Designing a minibinder against a colicin D immunity protein

The target is a colicin D immunity protein domain-containing protein from Clostridia.

Target sequence: MDGIKFKKEILNQIRRYLKGEITKEEYYDIAEPFYSEYADCCNDEIFKNKFFETVVNACIYYIDEPGLTPEIKEKEFYKELNYAYKELEKLK

Starting binder sequence: SRTEEFEERYARVKRSVKEVRENREDLSEEARKAFDRIEKLYAELEERLGEGRRFEDMSEEEKIRVEQIAFEILWVVHRYRRLLSR

The two are predicted to dock like this:
Amino acid sequence: MDGIKFKKEILNQIRRYLKGEITKEEYYDIAEPFYSEYADCCNDEIFKNKFFETVVNACIYYIDEPGLTPEIKEKEFYKELNYAYKELEKLK
Amino acid sequence: SRTEEFEERYARVKRSVKEVRENREDLSEEARKAFDRIEKLYAELEERLGEGRRFEDMSEEEKIRVEQIAFEILWVVHRYRRLLSR
Repeated sequence: MDGIKFKKEILNQIRRYLKGEITKEEYYDIAEPFYSEYADCCNDEIFKNKFFETVVNACIYYIDEPGLTPEIKEKEFYKELNYAYKELEKLK
Repeated sequence: SRTEEFEERYARVKRSVKEVRENREDLSEEARKAFDRIEKLYAELEERLGEGRRFEDMSEEEKIRVEQIAFEILWVVHRYRRLLSR
């Protein structure tokens, strides 16, 4: 895995979620192990920092937050990942 | 502020790691890998902060690194909790 392929797969996973190919929970289950295994292949700290500010933050606050309804969690997670995709595409 | 946000996240990290350490029996292989990752990341975070360093006094590069480590810990903890419930 090289850094270019790493960034492409990060974007691909987000796109699969946004297109409805995988659920929010499925995205959550694949993204963390992928990042943990391959992030060291990528030296683009600007890209990785933006990923943490958007995607990882959304994963922390919108997947299992007990104070939010399921409908709000789905809506906000989609909104955050859509924003993340647009920003990360600019940085690839 | 950035410092206040980091300190809140670090407090969540400490609480989460304490909780994770209390539930170590009968882990699946995936949960064990997640636990080991949490411990490795937390050890690095504690090393960087355990030298009497304050977040606001760190260089920009060091601030980014500790922020990323703290985020990653919380992310792996969320996955770990899901693995325990399966």

All structures and binding outcomes here are computed predictions, not measurements.

Q: What happens when the binder's third helix receives the change F71K?

A: Predicted binding is stronger. The binder's F71 lay against target F52, V56, N57 and I60, and lysine keeps only F52 and I60. Its flexible stem may cover enough of this hydrophobic patch while its charged tip stays in water. Fewer contacts need not mean a poorer design, and this mutant becomes the running best.

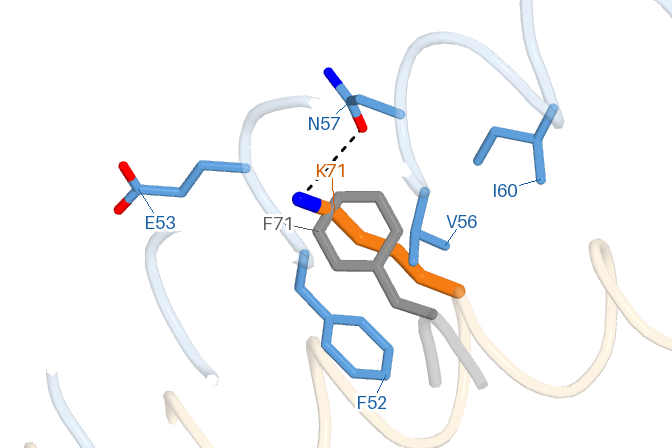
F71K, with the old side chain in gray, the new one in orange, and target F52, V56, N57 and I60 in blue. These views use one predicted model apiece and draw its polar contacts as dashes; the text counts only contacts that most of the models share.

Q: How does W75Y, one turn along the same helix, fare?

A: The mutant is less likely to bind, by the model. Tryptophan sat among target A31, E32, Y35, F51, V56 and C59. Tyrosine adds a backbone hydrogen bond with target Y28 but loses A31, Y35 and F51, suggesting that the smaller ring underfills the pocket. W75 stays.

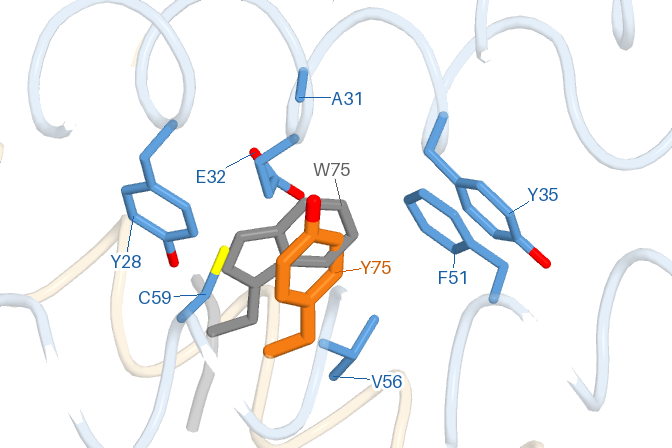
W75Y among target Y28, A31, Y35, F51 and V56.

Q: What does K71I do to the running best?

A: Predicted binding is weaker. Isoleucine keeps target F52 and trades I60 for V56, while the binder's W75 loses target C59. A branched, purely hydrophobic side chain seems less suitable here than lysine, which is retained.

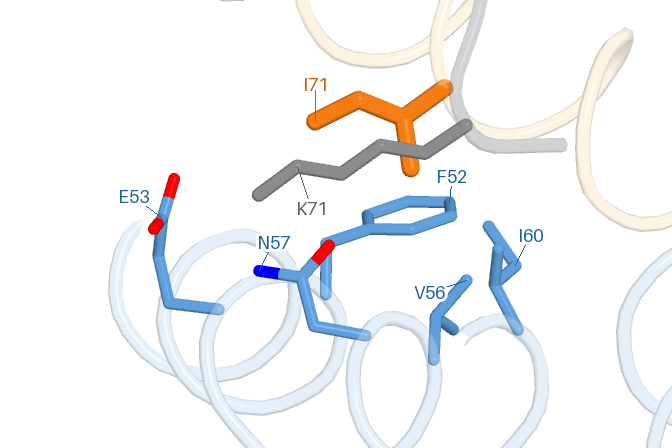
K71I beside target F52, V56 and I60.

Q: What about R79K, further along the third helix?

A: By the model, this mutant is less likely to bind. Arginine formed a salt bridge with target E32 and rested against P33, whereas lysine only grazes these and nearby Y28 and D29. The charge is unchanged, so arginine's reach and flat end probably mattered. The change is dropped.

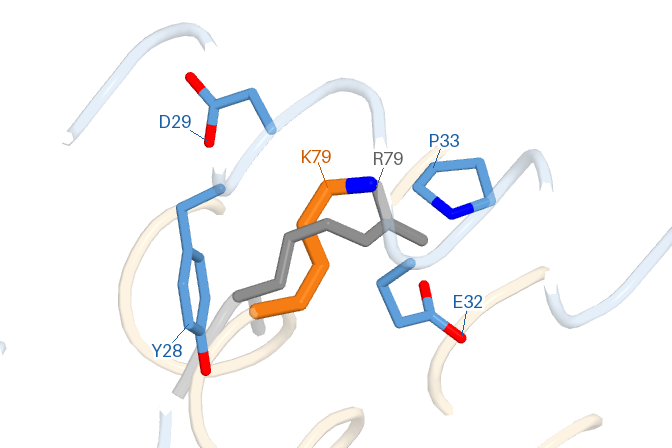
R79K near target Y28, D29, E32 and P33.

Q: And R79Y at the same position?

A: Predicted binding is stronger. Tyrosine gives up the salt bridge but lies against target D29, E32 and P33, and R37 on the binder's second helix now pairs with target E32. The ring may cover this surface well while another residue satisfies the charge. The running best now carries F71K and R79Y.

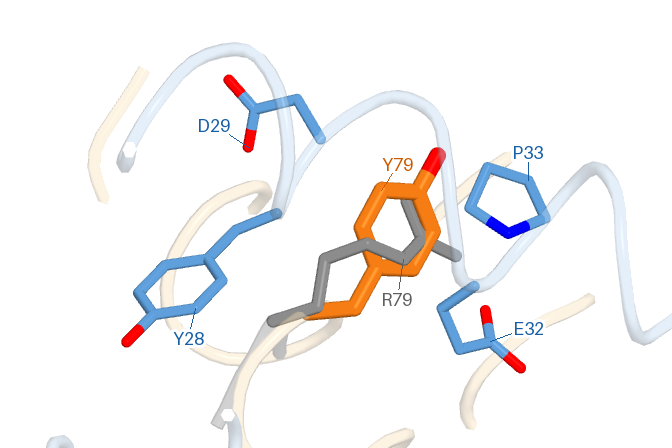
R79Y with target Y28, D29, E32 and P33.

Q: How does the binder respond to V76L, in the middle of its third helix?

A: It is much less likely to bind, by the model. Both side chains touch target E32, but with leucine the binder's R37 loses its salt bridge to target E32 and its hydrogen bond to S36. Leucine's shape may crowd that arrangement, and valine is kept.

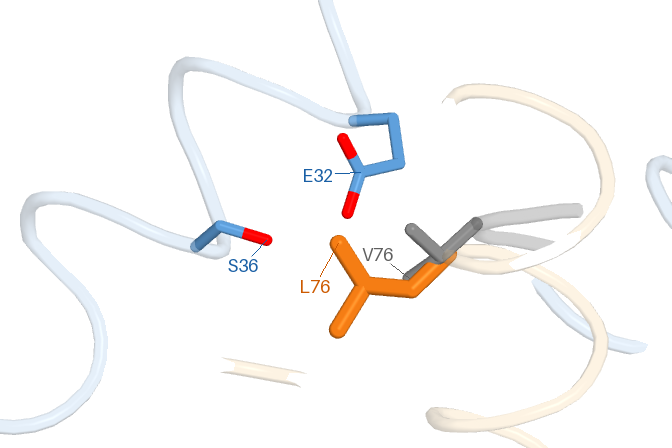
V76L next to target E32 and S36.

Q: What follows from combining Q68R, K71F and Y79G along the third helix?

A: Predicted binding is much weaker. The binder's R68 gains a salt bridge with target E45 but approaches the positive K48. Binder F71 touches target F52 but lacks the hydrogen bond that lysine now makes to N57, and glycine removes the ring that covered target D29, E32 and P33. The effects cannot be separated here, and none of the changes is kept.

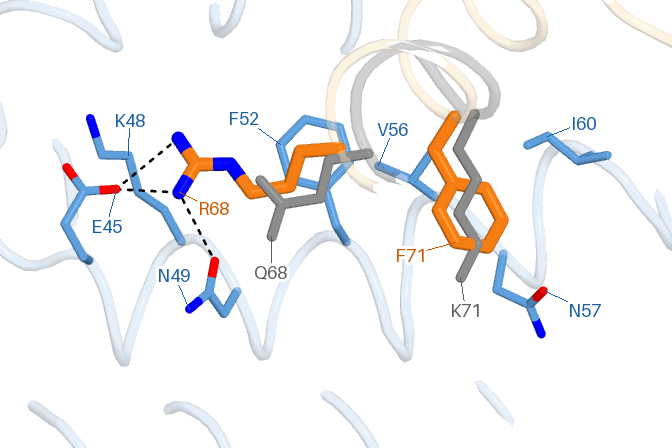
K71F and Q68R with target E45, K48, F52 and N57.

Q: What if F35Y, in the second helix, comes with V76S and Y79R?

A: This mutant is far less likely to bind, by the model, and is set aside. Binder position 35 has no lasting target contact with either ring. Serine hydrogen-bonds to target E32 and R79 pairs with it again, while the binder's R37 loses that partner. Competition for one carboxylate is a possible cause, though no change is isolated.

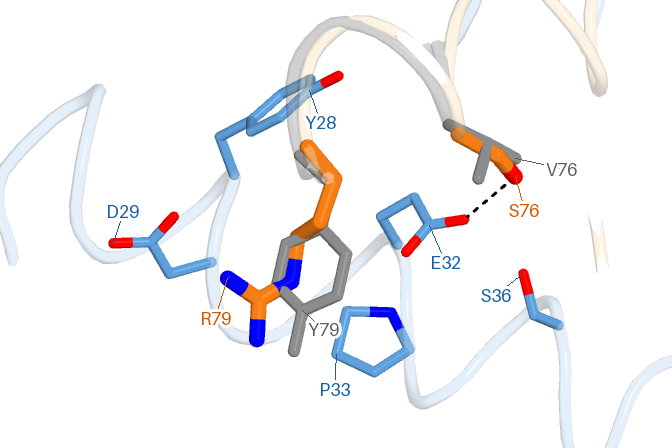
Y79R and V76S near target Y28, E32, P33 and S36.

Q: How does W75Y fare now that the binder carries Y79?

A: Predicted binding is much weaker. The model cannot place this mutant reliably, so there are no new contacts to interpret. Tyrosine has fallen short in both backgrounds, which supports a need for tryptophan's larger ring. W75 remains.

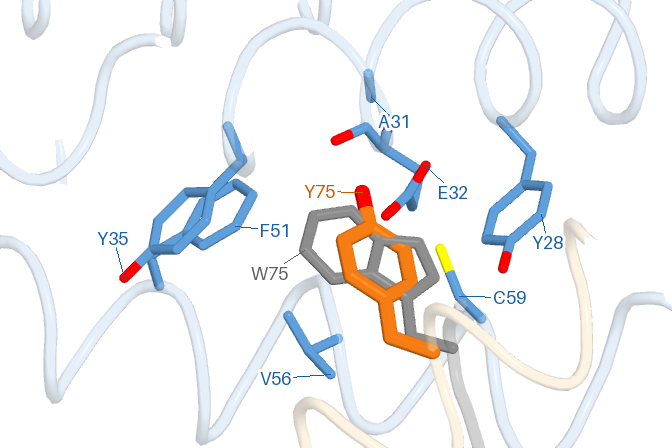
W75Y with target A31, Y35, F51, V56 and C59.

Q: What do I64T, K71R and L74N, all in the third helix, do together?

A: The mutant is less likely to bind, by the model. Threonine loses a faint contact with target N49, and asparagine loses leucine's contact with target I60. Arginine leaves target N57 and I60 for N49 and F52. Uncovering the hydrophobic I60 may contribute, but other contacts shift too. The running best stands.

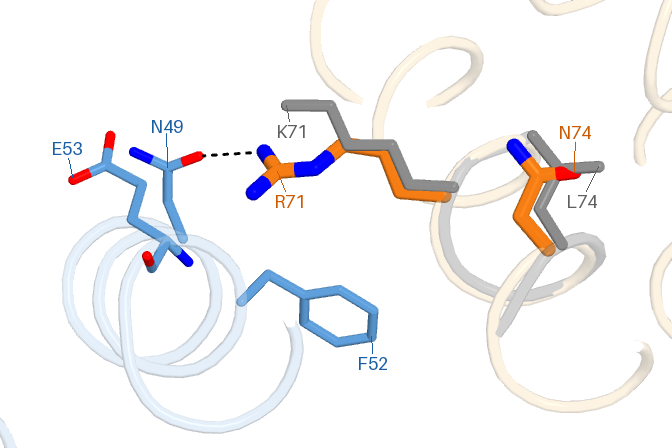
K71R and L74N near target N49, F52 and E53, with the old binder laid onto the new pose.

Q: What is the effect of Q68Y, early in the third helix?

A: Predicted binding is far weaker. Glutamine hydrogen-bonded to target N49 and leaned on F52. A bulky ring may not fit there, although the mutant's placement is too uncertain to show this. The change is discarded.

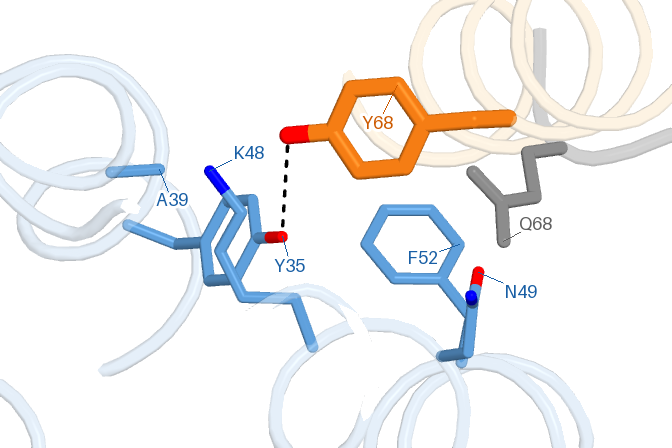
Q68Y beside target Y35, K48, N49 and F52.

Q: How about E30A in the second helix, Y79L in the third and R86E at the binder's tail?

A: By the model, the mutant is much less likely to bind. Alanine loses a light touch on target P33, and leucine keeps target D29 and P33 but not E32. Reversing the tail's charge removes its salt bridge with target D29, plausibly a cost beside such an acidic surface. Any of these could contribute, and all are dropped.

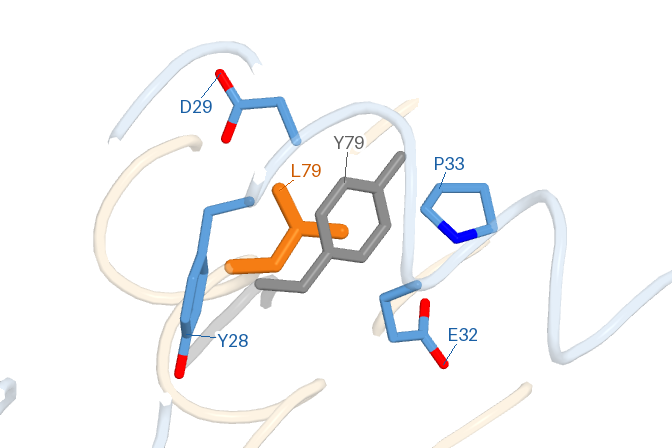
Y79L with target Y28, D29, E32 and P33.

Q: What does E30M do alone?

A: Predicted binding is much weaker, so E30 stays. Glutamate only brushed target P33, and methionine makes no stable contact. Elsewhere, binder R37 loses its bonds to target E32 and S36, and binder L74 leaves target I60. The effect may be indirect, since the local contacts do not explain its size.

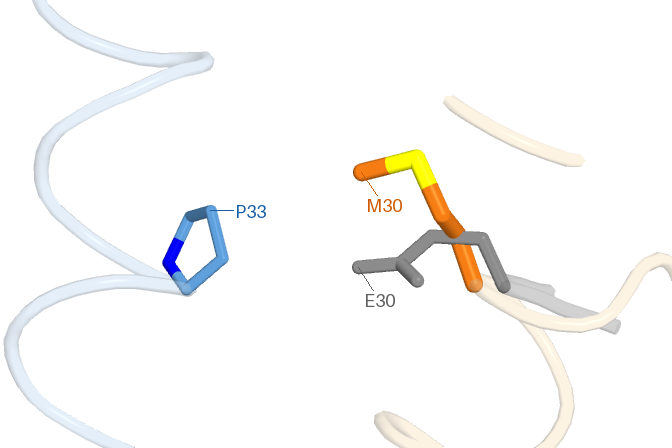
E30M near target P33.

Q: What happens with E72I, in the third helix?

A: The mutant is far less likely to bind, by the model. Glutamate lay against target F52, and with isoleucine no dependable arrangement of the complex emerges. Touching an aromatic ring apparently does not mean that a position wants a hydrophobic residue. E72 is kept.

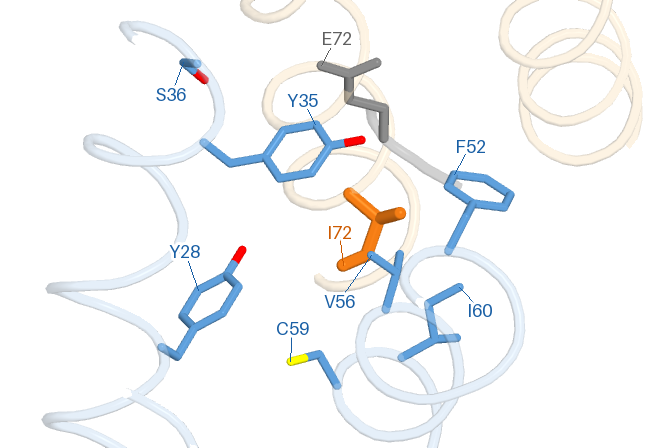
E72I with target Y35, S36, F52 and V56.

Q: What if K71F restores the starting residue at that position?

A: Predicted binding is much weaker. Phenylalanine touches target F52, N57 and I60 but cannot make lysine's hydrogen bond to N57. Binder R37 also loses its salt bridge to target E32, and binder Y79 loses target D29, hinting that the ring shifts how the binder sits. K71 stays.

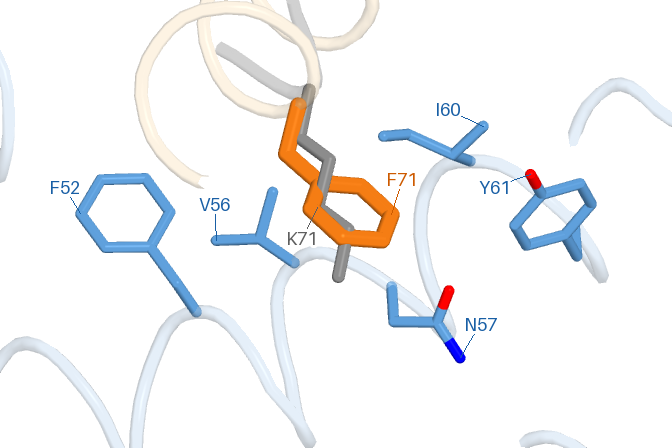
K71F beside target F52, V56, N57 and I60.

Q: How does R12P, in the binder's first helix, turn out?

A: This mutant is less likely to bind, by the model, and is not carried forward. Arginine formed a salt bridge with target D64, and proline offers no lasting contact in return. Lacking a backbone NH, proline may also disturb the helix.

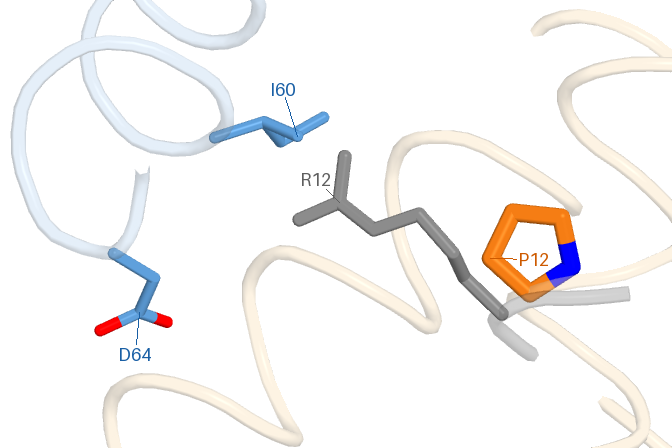
R12P near target I60 and D64.

Q: What comes of K71Y?

A: Predicted binding is far weaker. Tyrosine rests on target F52, V56 and N57, without lysine's hydrogen bond to N57 or its contact with I60. The binder's Q68 also loses its hydrogen bond to target N49. Lysine stays, and its advantage over phenylalanine, isoleucine and tyrosine suggests a preference for a flexible chain with a charged tip.

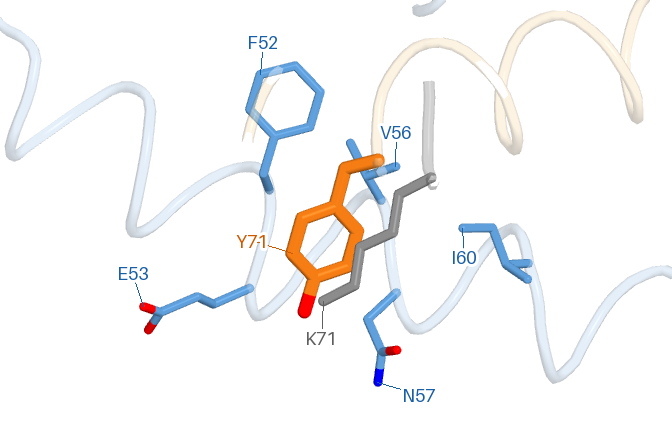
K71Y with target F52, V56, N57 and I60.

Q: What do Q68N, V76I and H78F do together on the third helix?

A: Predicted binding is much stronger. Where glutamine bonded to target N49, the shorter asparagine hydrogen-bonds to both the backbone and side chain of target E45 and nestles against K48, N49 and F52. Isoleucine only skims target E32 and S36. Phenylalanine keeps histidine's contact with target Y28 and exchanges I63 for I60.

Meanwhile the binder's R37 leaves target E32 and joins binder K40 in salt bridges to target D40. The binder seems to settle into a more complementary position, though no single change can take the credit. All three enter the running best.

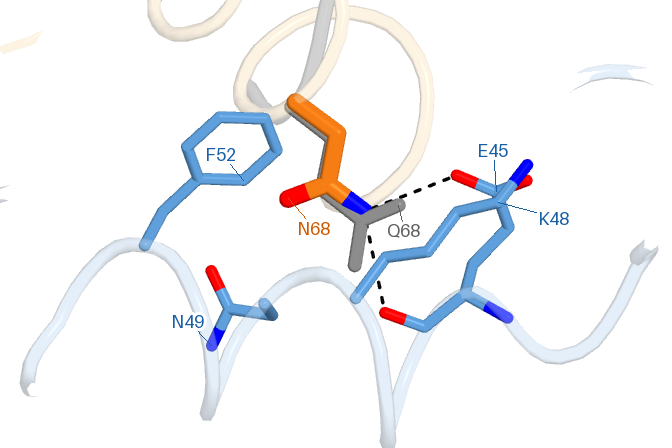
Q68N among target E45, K48, N49 and F52, with the old binder laid onto the new pose.

Q: What if N68Q, F78H and Y79R return those positions to their starting residues?

A: The mutant is much less likely to bind, by the model. Glutamine bonds to target N49 in place of E45, histidine touches target Y28 and I60 as phenylalanine did, and arginine pairs with target E32. The salt bridges to target D40 disappear. Binder I76 is still present, so it appears unable to sustain the gain in this setting. These reversions are dropped.

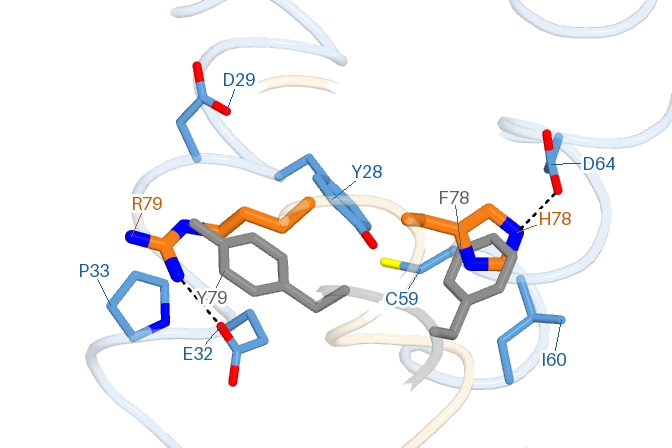
Y79R and F78H with target Y28, E32, P33 and I60.

The best design overall carries Q68N, F71K, V76I, H78F and R79Y. Its predicted binding is much stronger than the starting binder's, and its interface is modelled with confidence.

Final binder sequence: SRTEEFEERYARVKRSVKEVRENREDLSEEARKAFDRIEKLYAELEERLGEGRRFEDMSEEEKIRVENIAKEILWIVFYYRRLLSR

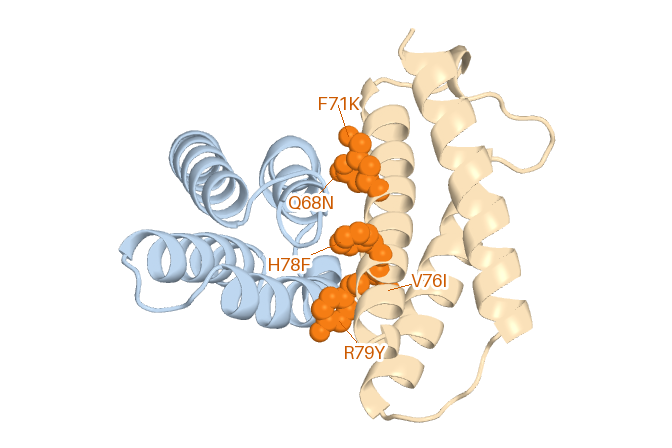
The whole final complex, with the target in pale blue, the binder in pale orange, and side chains that differ from the start as orange spheres.

Against this target, the predictions favor a binder whose third helix carries most of the interface. W75 fills the pocket lined by target A31, Y35, F51, F52 and V56, and the rings of F78 and Y79 cover target Y28, I60, E32 and P33. Around target F52 they favor polar side chains: lysine at 71, glutamate at 72 and a compact hydrogen-bonding asparagine at 68. The support for binder N68, I76 and F78 comes only as a group.

Positive binder residues meet the target's acidic rim in the modelled complex: R37 and K40 pair with target D40, R65 with target E45, R82 with target D29 and D64, and R86 with target D29.

On the binder, the predictions argue against tyrosine at 68 or 75, rings or isoleucine at 71, isoleucine at 72, leucine at 76 and lysine at 79. They also disfavor proline at 12 and methionine at 30, so positions outside the main helix deserve care too.